Editing a helical minibinder against a bacterial COQ10 START domain protein

A tryptophan in a loop, just ahead of a largely hydrophobic helix, was the most distinctive residue of this site on a bacterial coenzyme Q-binding protein COQ10 START domain-containing protein. Every structure and outcome below was computed, with no affinity measurements to back them.

Target sequence: MGRTHLLERKQTLAAPLEKVFAFFSDASNLEAITPPSLHFQIVTPLPIVMQEGTLIDYRLRLLGVPFSWKTRIDCYEPPVKFVDRQVSGPYDVWRHTHTFAATPEGVEMIDRVEYRLPWSILGDLAHAVYVRRTLEQIFDYRQQTTARLLQETTDRNEWPRLA

Starting binder: DDEEELRRIALRELRKGFRQLERLMRELRRHRRRRRNRKRKRGEDDDEEDEEMEQQLENKIRMQYLILVLNLELLMRASSSSSRRRRRRRRRR

Predicted starting complex, target first:
């Protein structure tokens, strides 16, 4: 059994808490914030009602290799938290926790991903060299794109003043 | 030296990994064969559990393949770098 790895990313977003939560809990936004090179596609018909127990099917490519991925929403606590877990996919374990907290600067969002690759030694070696870097690049793109999209929404609409 | 021992360990793990990949591919072929036989004998469409199991096997095989390719690439980069360093040392002497 391989090691369970942890990736944690923090981002402050200058938008109201409810809007940030709604953005990330809307599955249709997920395609927009995922790097195009992954060829990410939601298979489950849209719109998807987000709640505890919701199942979402995806297709994507990791380093050019195609995968089918099914996740379940294990926890849904608007506007502060939701958790998605891999039911079927490329990992042995994948659990992604999203938390949102209001701050004077906007919203602090934390992505916390617990994951385990199959095949202990070879999986851990691939993680050390390639998988961790690839995940960091995915979240770099996600954070940059999210910031851009939320700013564009703010420029078009008047947001309530941040608390 | 330590570099050579790491290569030996990596090669051993790669051989085990390719054998495991072969076993997974045989399992997928068996699963596909059983599904075809049921469909032919009864004329029934596939059920959801059979399709999910096939997808899980395919995901495992693809992830195994990716991990093996990444480790092969690592081994080849390490070998190339070591050879270049040995050639440079010989030229200085």
């Amino acid at each position: 059994m391989g090691r369970t790895h942890l990736l944690e990313r923090k981002q402050t977003l200058a938008a109201p808490l409810e809007k940030v939560f709604a953005f990330f809990s809307d599955a249709s936004n997920l395609e927009a914030i995922t790097p195009p090179s992954l060829h990410f596609q939601i298979v489950t018909p849209l719109p998807i009602v987000m709640q505890e127990g919701t199942l979402i099917d995806y297709r994507l490519r990791l380093l050019g290799v195609p995968f089918s991925w099914k996740t379940r929403i294990d926890c849904y606590e608007p506007p502060v938290k939701f958790v998605d877990r891999q039911v079927s996919g490329p990992y042995d374990v994948w659990r992604h926790t999203h938390t949102f907290a209001a701050t004077p600067e906007g919203v602090e969002m934390i992505d916390r991903v617990e994951y385990r690759l199959p095949w202990s030694i070879l999986g851990d070696l691939a993680h050390a060299v390639y998988v961790r870097r690839t995940l960091e690049q995915i979240f770099d793109y996600r954070q940059q794109t999210t910031a851009r999209l939320l700013q564009e929404t703010t420029d078009r609409n008047e947001w309530p003043r941040l608390a | 030296d330590d570099e050579e021992e790491l290569r030996r360990i990596a090669l051993r793990e790669l051989r085990k990994g390719f054998r495991q990949l072969e076993r997974l591919m045989r399992e997928l072929r068996r699963h596909r064969r059983r599904r075809r036989n049921r469909k032919r004998k009864r004329g029934e469409d596939d059920d959801e559990e059979d399709e999910e199991m096939e997808q899980q096997l395919e995901n495992k095989i693809r992830m195994q393949y990716l991990i093996l390719v990444l480790n092969l690439e690592l081994l080849m980069r390490a070998s190339s770098s070591s050879s270049r360093r040995r050639r440079r040392r010989r030229r200085r002497r």

The starting binder had two helices and could not be placed reliably on the target. A script chose the edits, and each variant was made from and compared with the best design so far, called the working design.

1. G17K in helix 1 and L74V in helix 2 had a neutral predicted effect. One added a long, charged side chain and the other shortened a hydrophobic one, but the binder still lacked a dependable binding mode, leaving no contacts to interpret. Neither edit was kept.

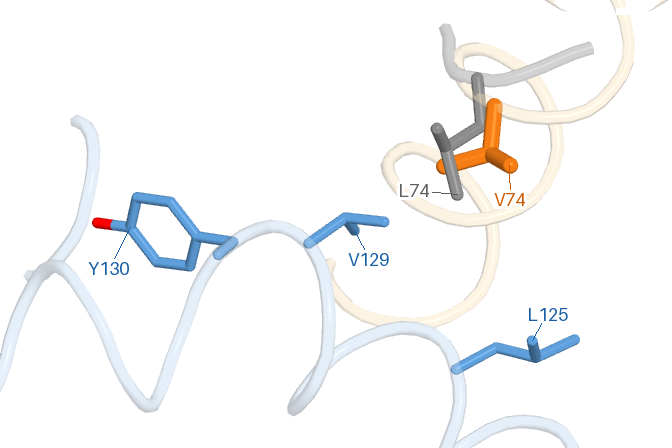
Binder edit L74V is shown with target L125, V129 and Y130, with the old side chain in gray, the new one in orange and target residues in blue. In every panel, a dashed line is a polar contact in that particular model; the description keeps to bonds found in a majority of the models.

2. For E13Q in helix 1 and R62F in helix 2, the predicted effect was negative. Both removed a charge, and the second introduced a bulky ring. With placement uncertain before and after, contacts could not explain the decline, and the start remained the working design.

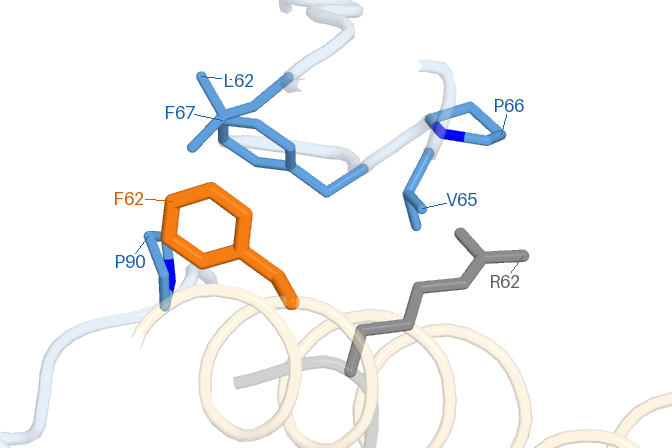
Binder edit R62F is shown with target L62, V65, P66, F67 and P90.

3. R62G and Q64R, both in helix 2, had a strongly positive predicted effect. The binder now took a defined position, with its G62 just grazing target V65 and F67 and its R64 lying against target P118 and W119. Glycine may have let the helix approach a hydrophobic strand, while arginine's long chain and flat, charged tip generally suit a tryptophan ring. This variant could not divide the credit, and both edits entered the working design.

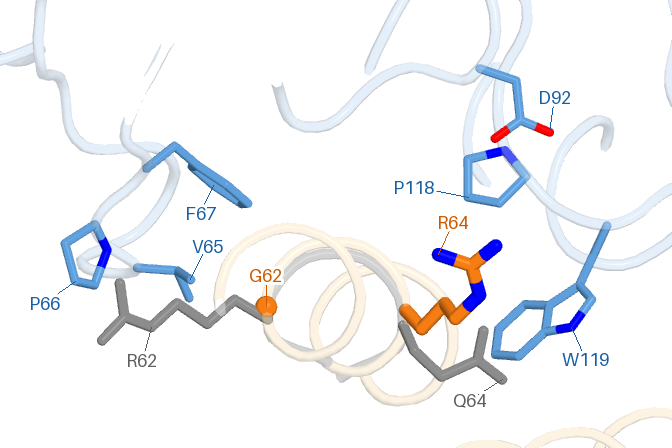
Binder edits R62G and Q64R are shown with target V65, F67, D92, P118 and W119.

4. Combining E52L with the reversion R64Q in helix 2 gave a negative predicted effect. Binder L52 brushed target K70 and S88, but lacked glutamate's charge to complement that lysine. Binder Q64 packed against and hydrogen-bonded to target W119, yet no longer reached P118. Target W119 also lost its hydrogen bond from binder Q20 and its packing with binder I67. These losses may have outweighed the new bond, and the pair was dropped.

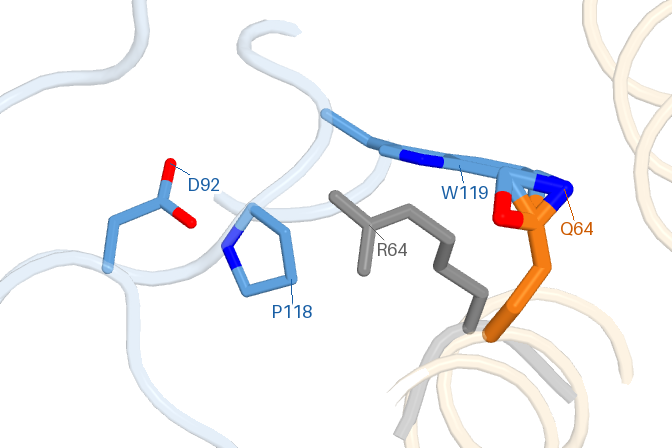
Binder edit R64Q is shown with target D92, P118 and W119.

5. The predicted effect of Y65L, alone in helix 2, was strongly negative. The tyrosine had only skimmed target V65, and leucine made no lasting contact. So small a contact did not explain so large a drop, though the ring might have supported the binder's own structure. Binder Y65 stayed.

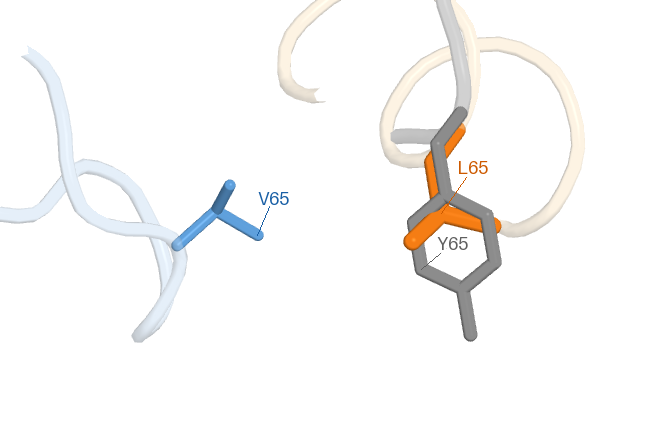
Binder edit Y65L is shown with target V65.

6. Q20M in helix 1 and M63V in helix 2 were negative in predicted effect. Binder M20 still rested on target W119 but gave up glutamine's hydrogen bond. Binder M63 had reached among target F67, P90, Y91, L117 and P118, whereas the shorter valine missed Y91 and L117. Either loss could have mattered, and neither edit was retained.

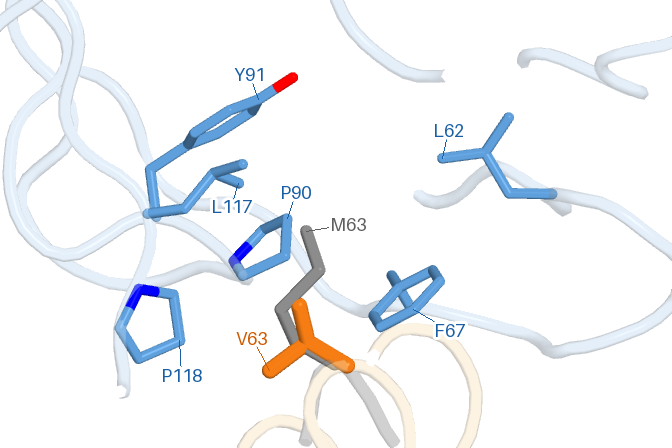
Binder edit M63V is shown with target F67, P90, Y91, L117 and P118.

7. With E52T and L68D in helix 2, the predicted effect was strongly negative. Binder position 52 lost its light contact with target K70, and position 68 traded packing on target W119 for a glancing touch on L122. Binder E13 lost target I121 and binder R64 lost target P118, although binder M63 and Y65 gained target W119 and V65, respectively. A carboxylate beside hydrophobic residues was a plausible cost, but it was not tested alone. Both edits were discarded.

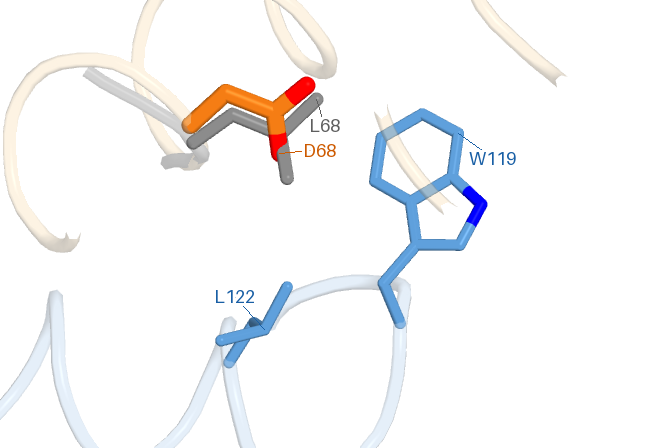
Binder edit L68D is shown with target W119 and L122.

8. R64H by itself had a negative predicted effect. Histidine stayed against target W119 but lost P118, and new packing between binder Y65 and target V65 did not compensate. Like the earlier glutamine, this suggested that arginine's reach across the proline and tryptophan was useful. The working design kept R64.

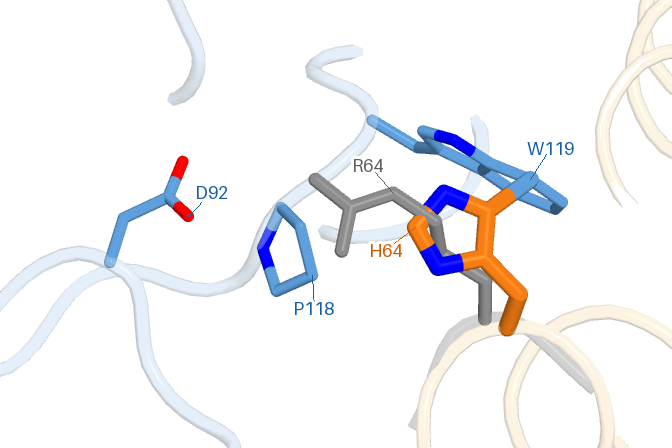
Binder edit R64H is shown with target D92, P118 and W119.

9. L66I in helix 2 produced a positive predicted effect. Leucine had packed only against target L63, while isoleucine also engaged target L62, V65 and F67. Moving the branch closer to the backbone apparently fitted this hydrophobic patch better without adding bulk. The edit joined the working design.

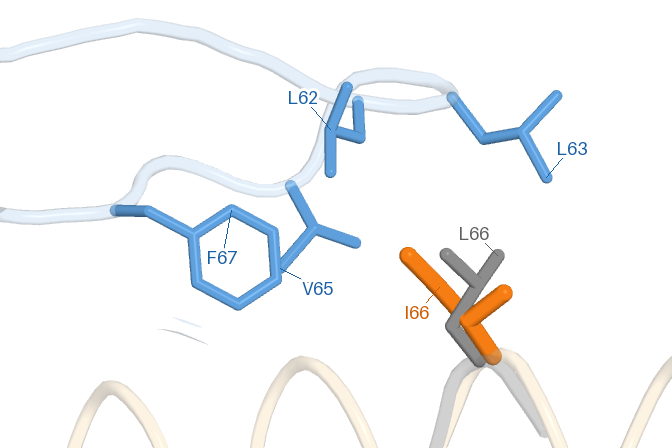
Binder edit L66I is shown with target L62, L63, V65 and F67.

10. For N59I with G62W in helix 2, the predicted effect was strongly negative. The binder could no longer be placed with confidence. Its N59 had packed against target F67 and G89 and hydrogen-bonded to the backbone of target S68, a bond that isoleucine's side chain cannot make. Tryptophan also added bulk where glycine had sat close to the strand. Either could have contributed, and both were left behind.

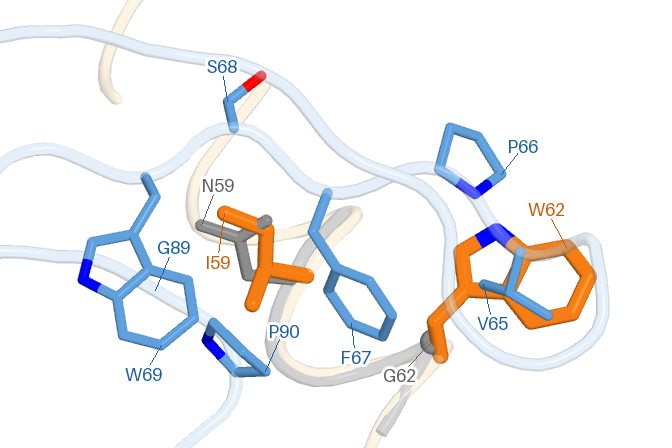
Binder edits G62W and N59I, laid onto the earlier design's pose, are shown with target V65, F67, S68 and G89.

11. I9V in helix 1 and M63L in helix 2 had a strongly negative predicted effect. Binder V9 grazed target I121 as isoleucine had, and binder L63 kept methionine's contacts with target F67, P90, Y91 and P118. Binder N59 and N71 even gained packing on target S68 and L125, respectively. The contacts did not explain the result, although unbranched methionine may have fitted more comfortably. The working design was unchanged.

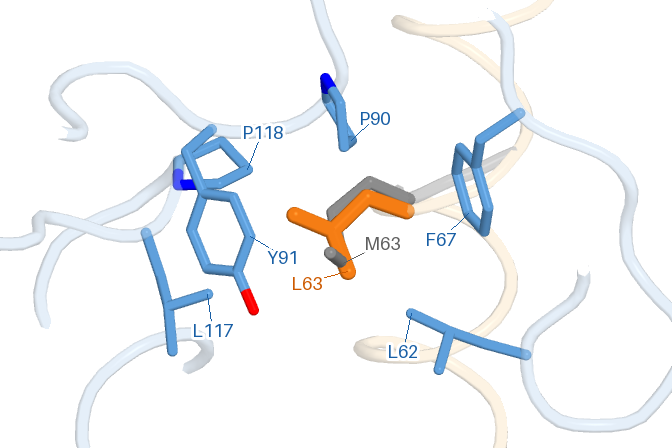
Binder edit M63L is shown with target F67, P90, Y91 and P118.

12. The predicted effect of G62L plus I67Y in helix 2 was strongly negative. Binder I67 had nestled among target P118, W119, L122, G123 and A126, and the variant had no reliable binding mode. Tyrosine may have been too large for that space, or leucine may have crowded target V65 and F67. Neither was carried forward.

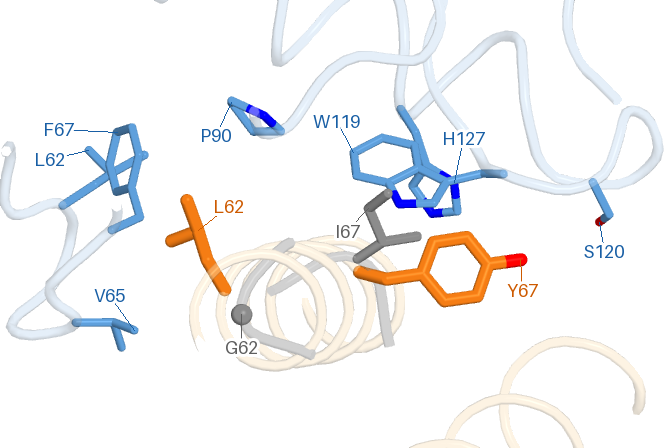
Binder edits I67Y and G62L are shown with target V65, F67, W119, S120 and H127.

13. A10L in helix 1 and R93Q at the binder's C-terminus gave a positive predicted effect. Alanine had made no persistent contact, whereas leucine lightly touched target L122 and L125. Binder position 93 had no stable contact in either form. Extra hydrophobic coverage was the more obvious explanation, but the edits were not separated. Both entered the working design.

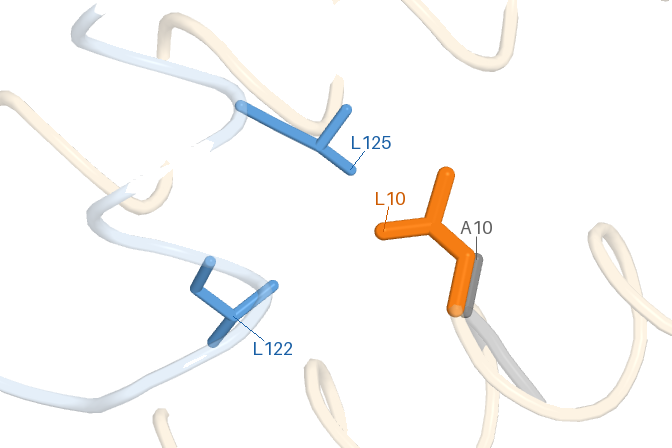
Binder edit A10L is shown with target L122 and L125.

14. Pairing G62W with R64L in helix 2 had a negative predicted effect. Binder W62 lay against target V65, P66 and F67, so a large residue could be accommodated in this setting. Binder L64 kept target W119 but lost P118, as glutamine and histidine had. Target W119 also lost the hydrogen bond from binder Q20 and packing from binder L68, while binder M63 exchanged target Y91 for L117. The new packing seemingly failed to offset these changes, and the pair was rejected.

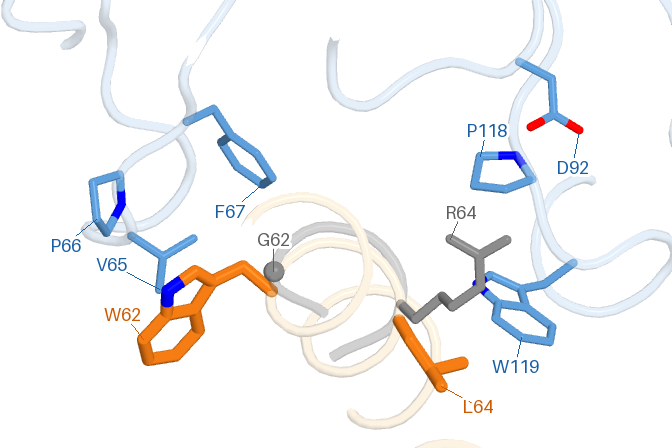
Binder edits G62W and R64L are shown with target V65, P66, F67, P118 and W119.

15. L14I in helix 1 was negative in predicted effect. Leucine had packed against target L122, which isoleucine scarcely reached. The swap that helped at binder position 66 apparently drew bulk away from the target here, so L14 stayed.

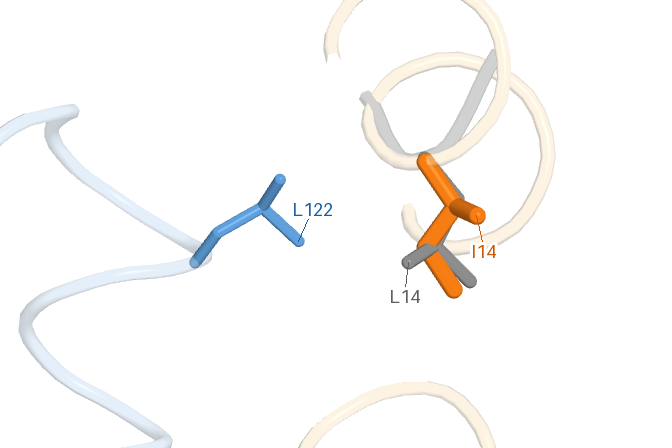
Binder edit L14I is shown with target L122.

The best design overall was variant 13, carrying A10L, R62G, Q64R, L66I and R93Q. It was predicted to be far better than the start and had a confidently modelled interface.

Final binder: DDEEELRRILLRELRKGFRQLERLMRELRRHRRRRRNRKRKRGEDDDEEDEEMEQQLENKIGMRYIILVLNLELLMRASSSSSRRRRRRRRRQ

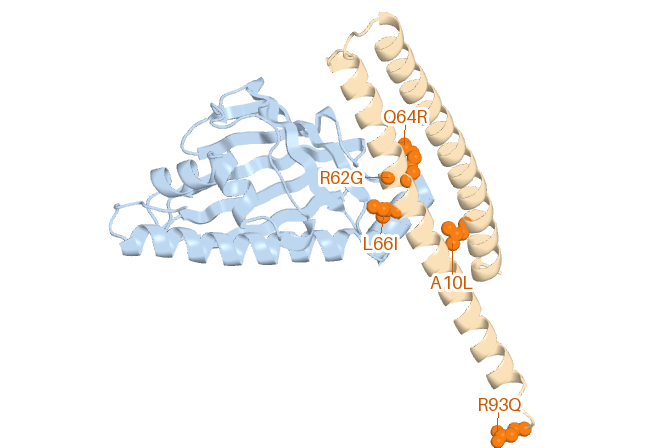
The final complex is shown with the target in pale blue, the binder in pale orange and side chains that differ from the start as orange spheres.

The predictions favored a binder that surrounded target W119, with a hydrogen-bonding Q20, a long R64 that also reached target P118, and aliphatic I67 and L68. On the neighbouring hydrophobic surface, they favored the binder's flexible M63 among target F67, P90 and Y91, and its β-branched I66 against target L62, L63, V65 and F67.

Along the target helix, binder L14 covered target L122 with L10 nearby, binder L70 met target A126 and the adjoining Y130, and binder L74 met target L125 and V129. Polar residues completed the modelled interface: binder N59 and N71 hydrogen-bonded to the backbones of target S68 and L122, and binder E52 formed a salt bridge with target K70.

The clearest edits to avoid, because they were tested alone, were Y65L, R64H and L14I. Less directly, paired edits favored keeping glycine at binder position 62, methionine at 63 and the hydrogen bonds at 20 and 59, and avoiding a large ring at 67 or an acid at 68.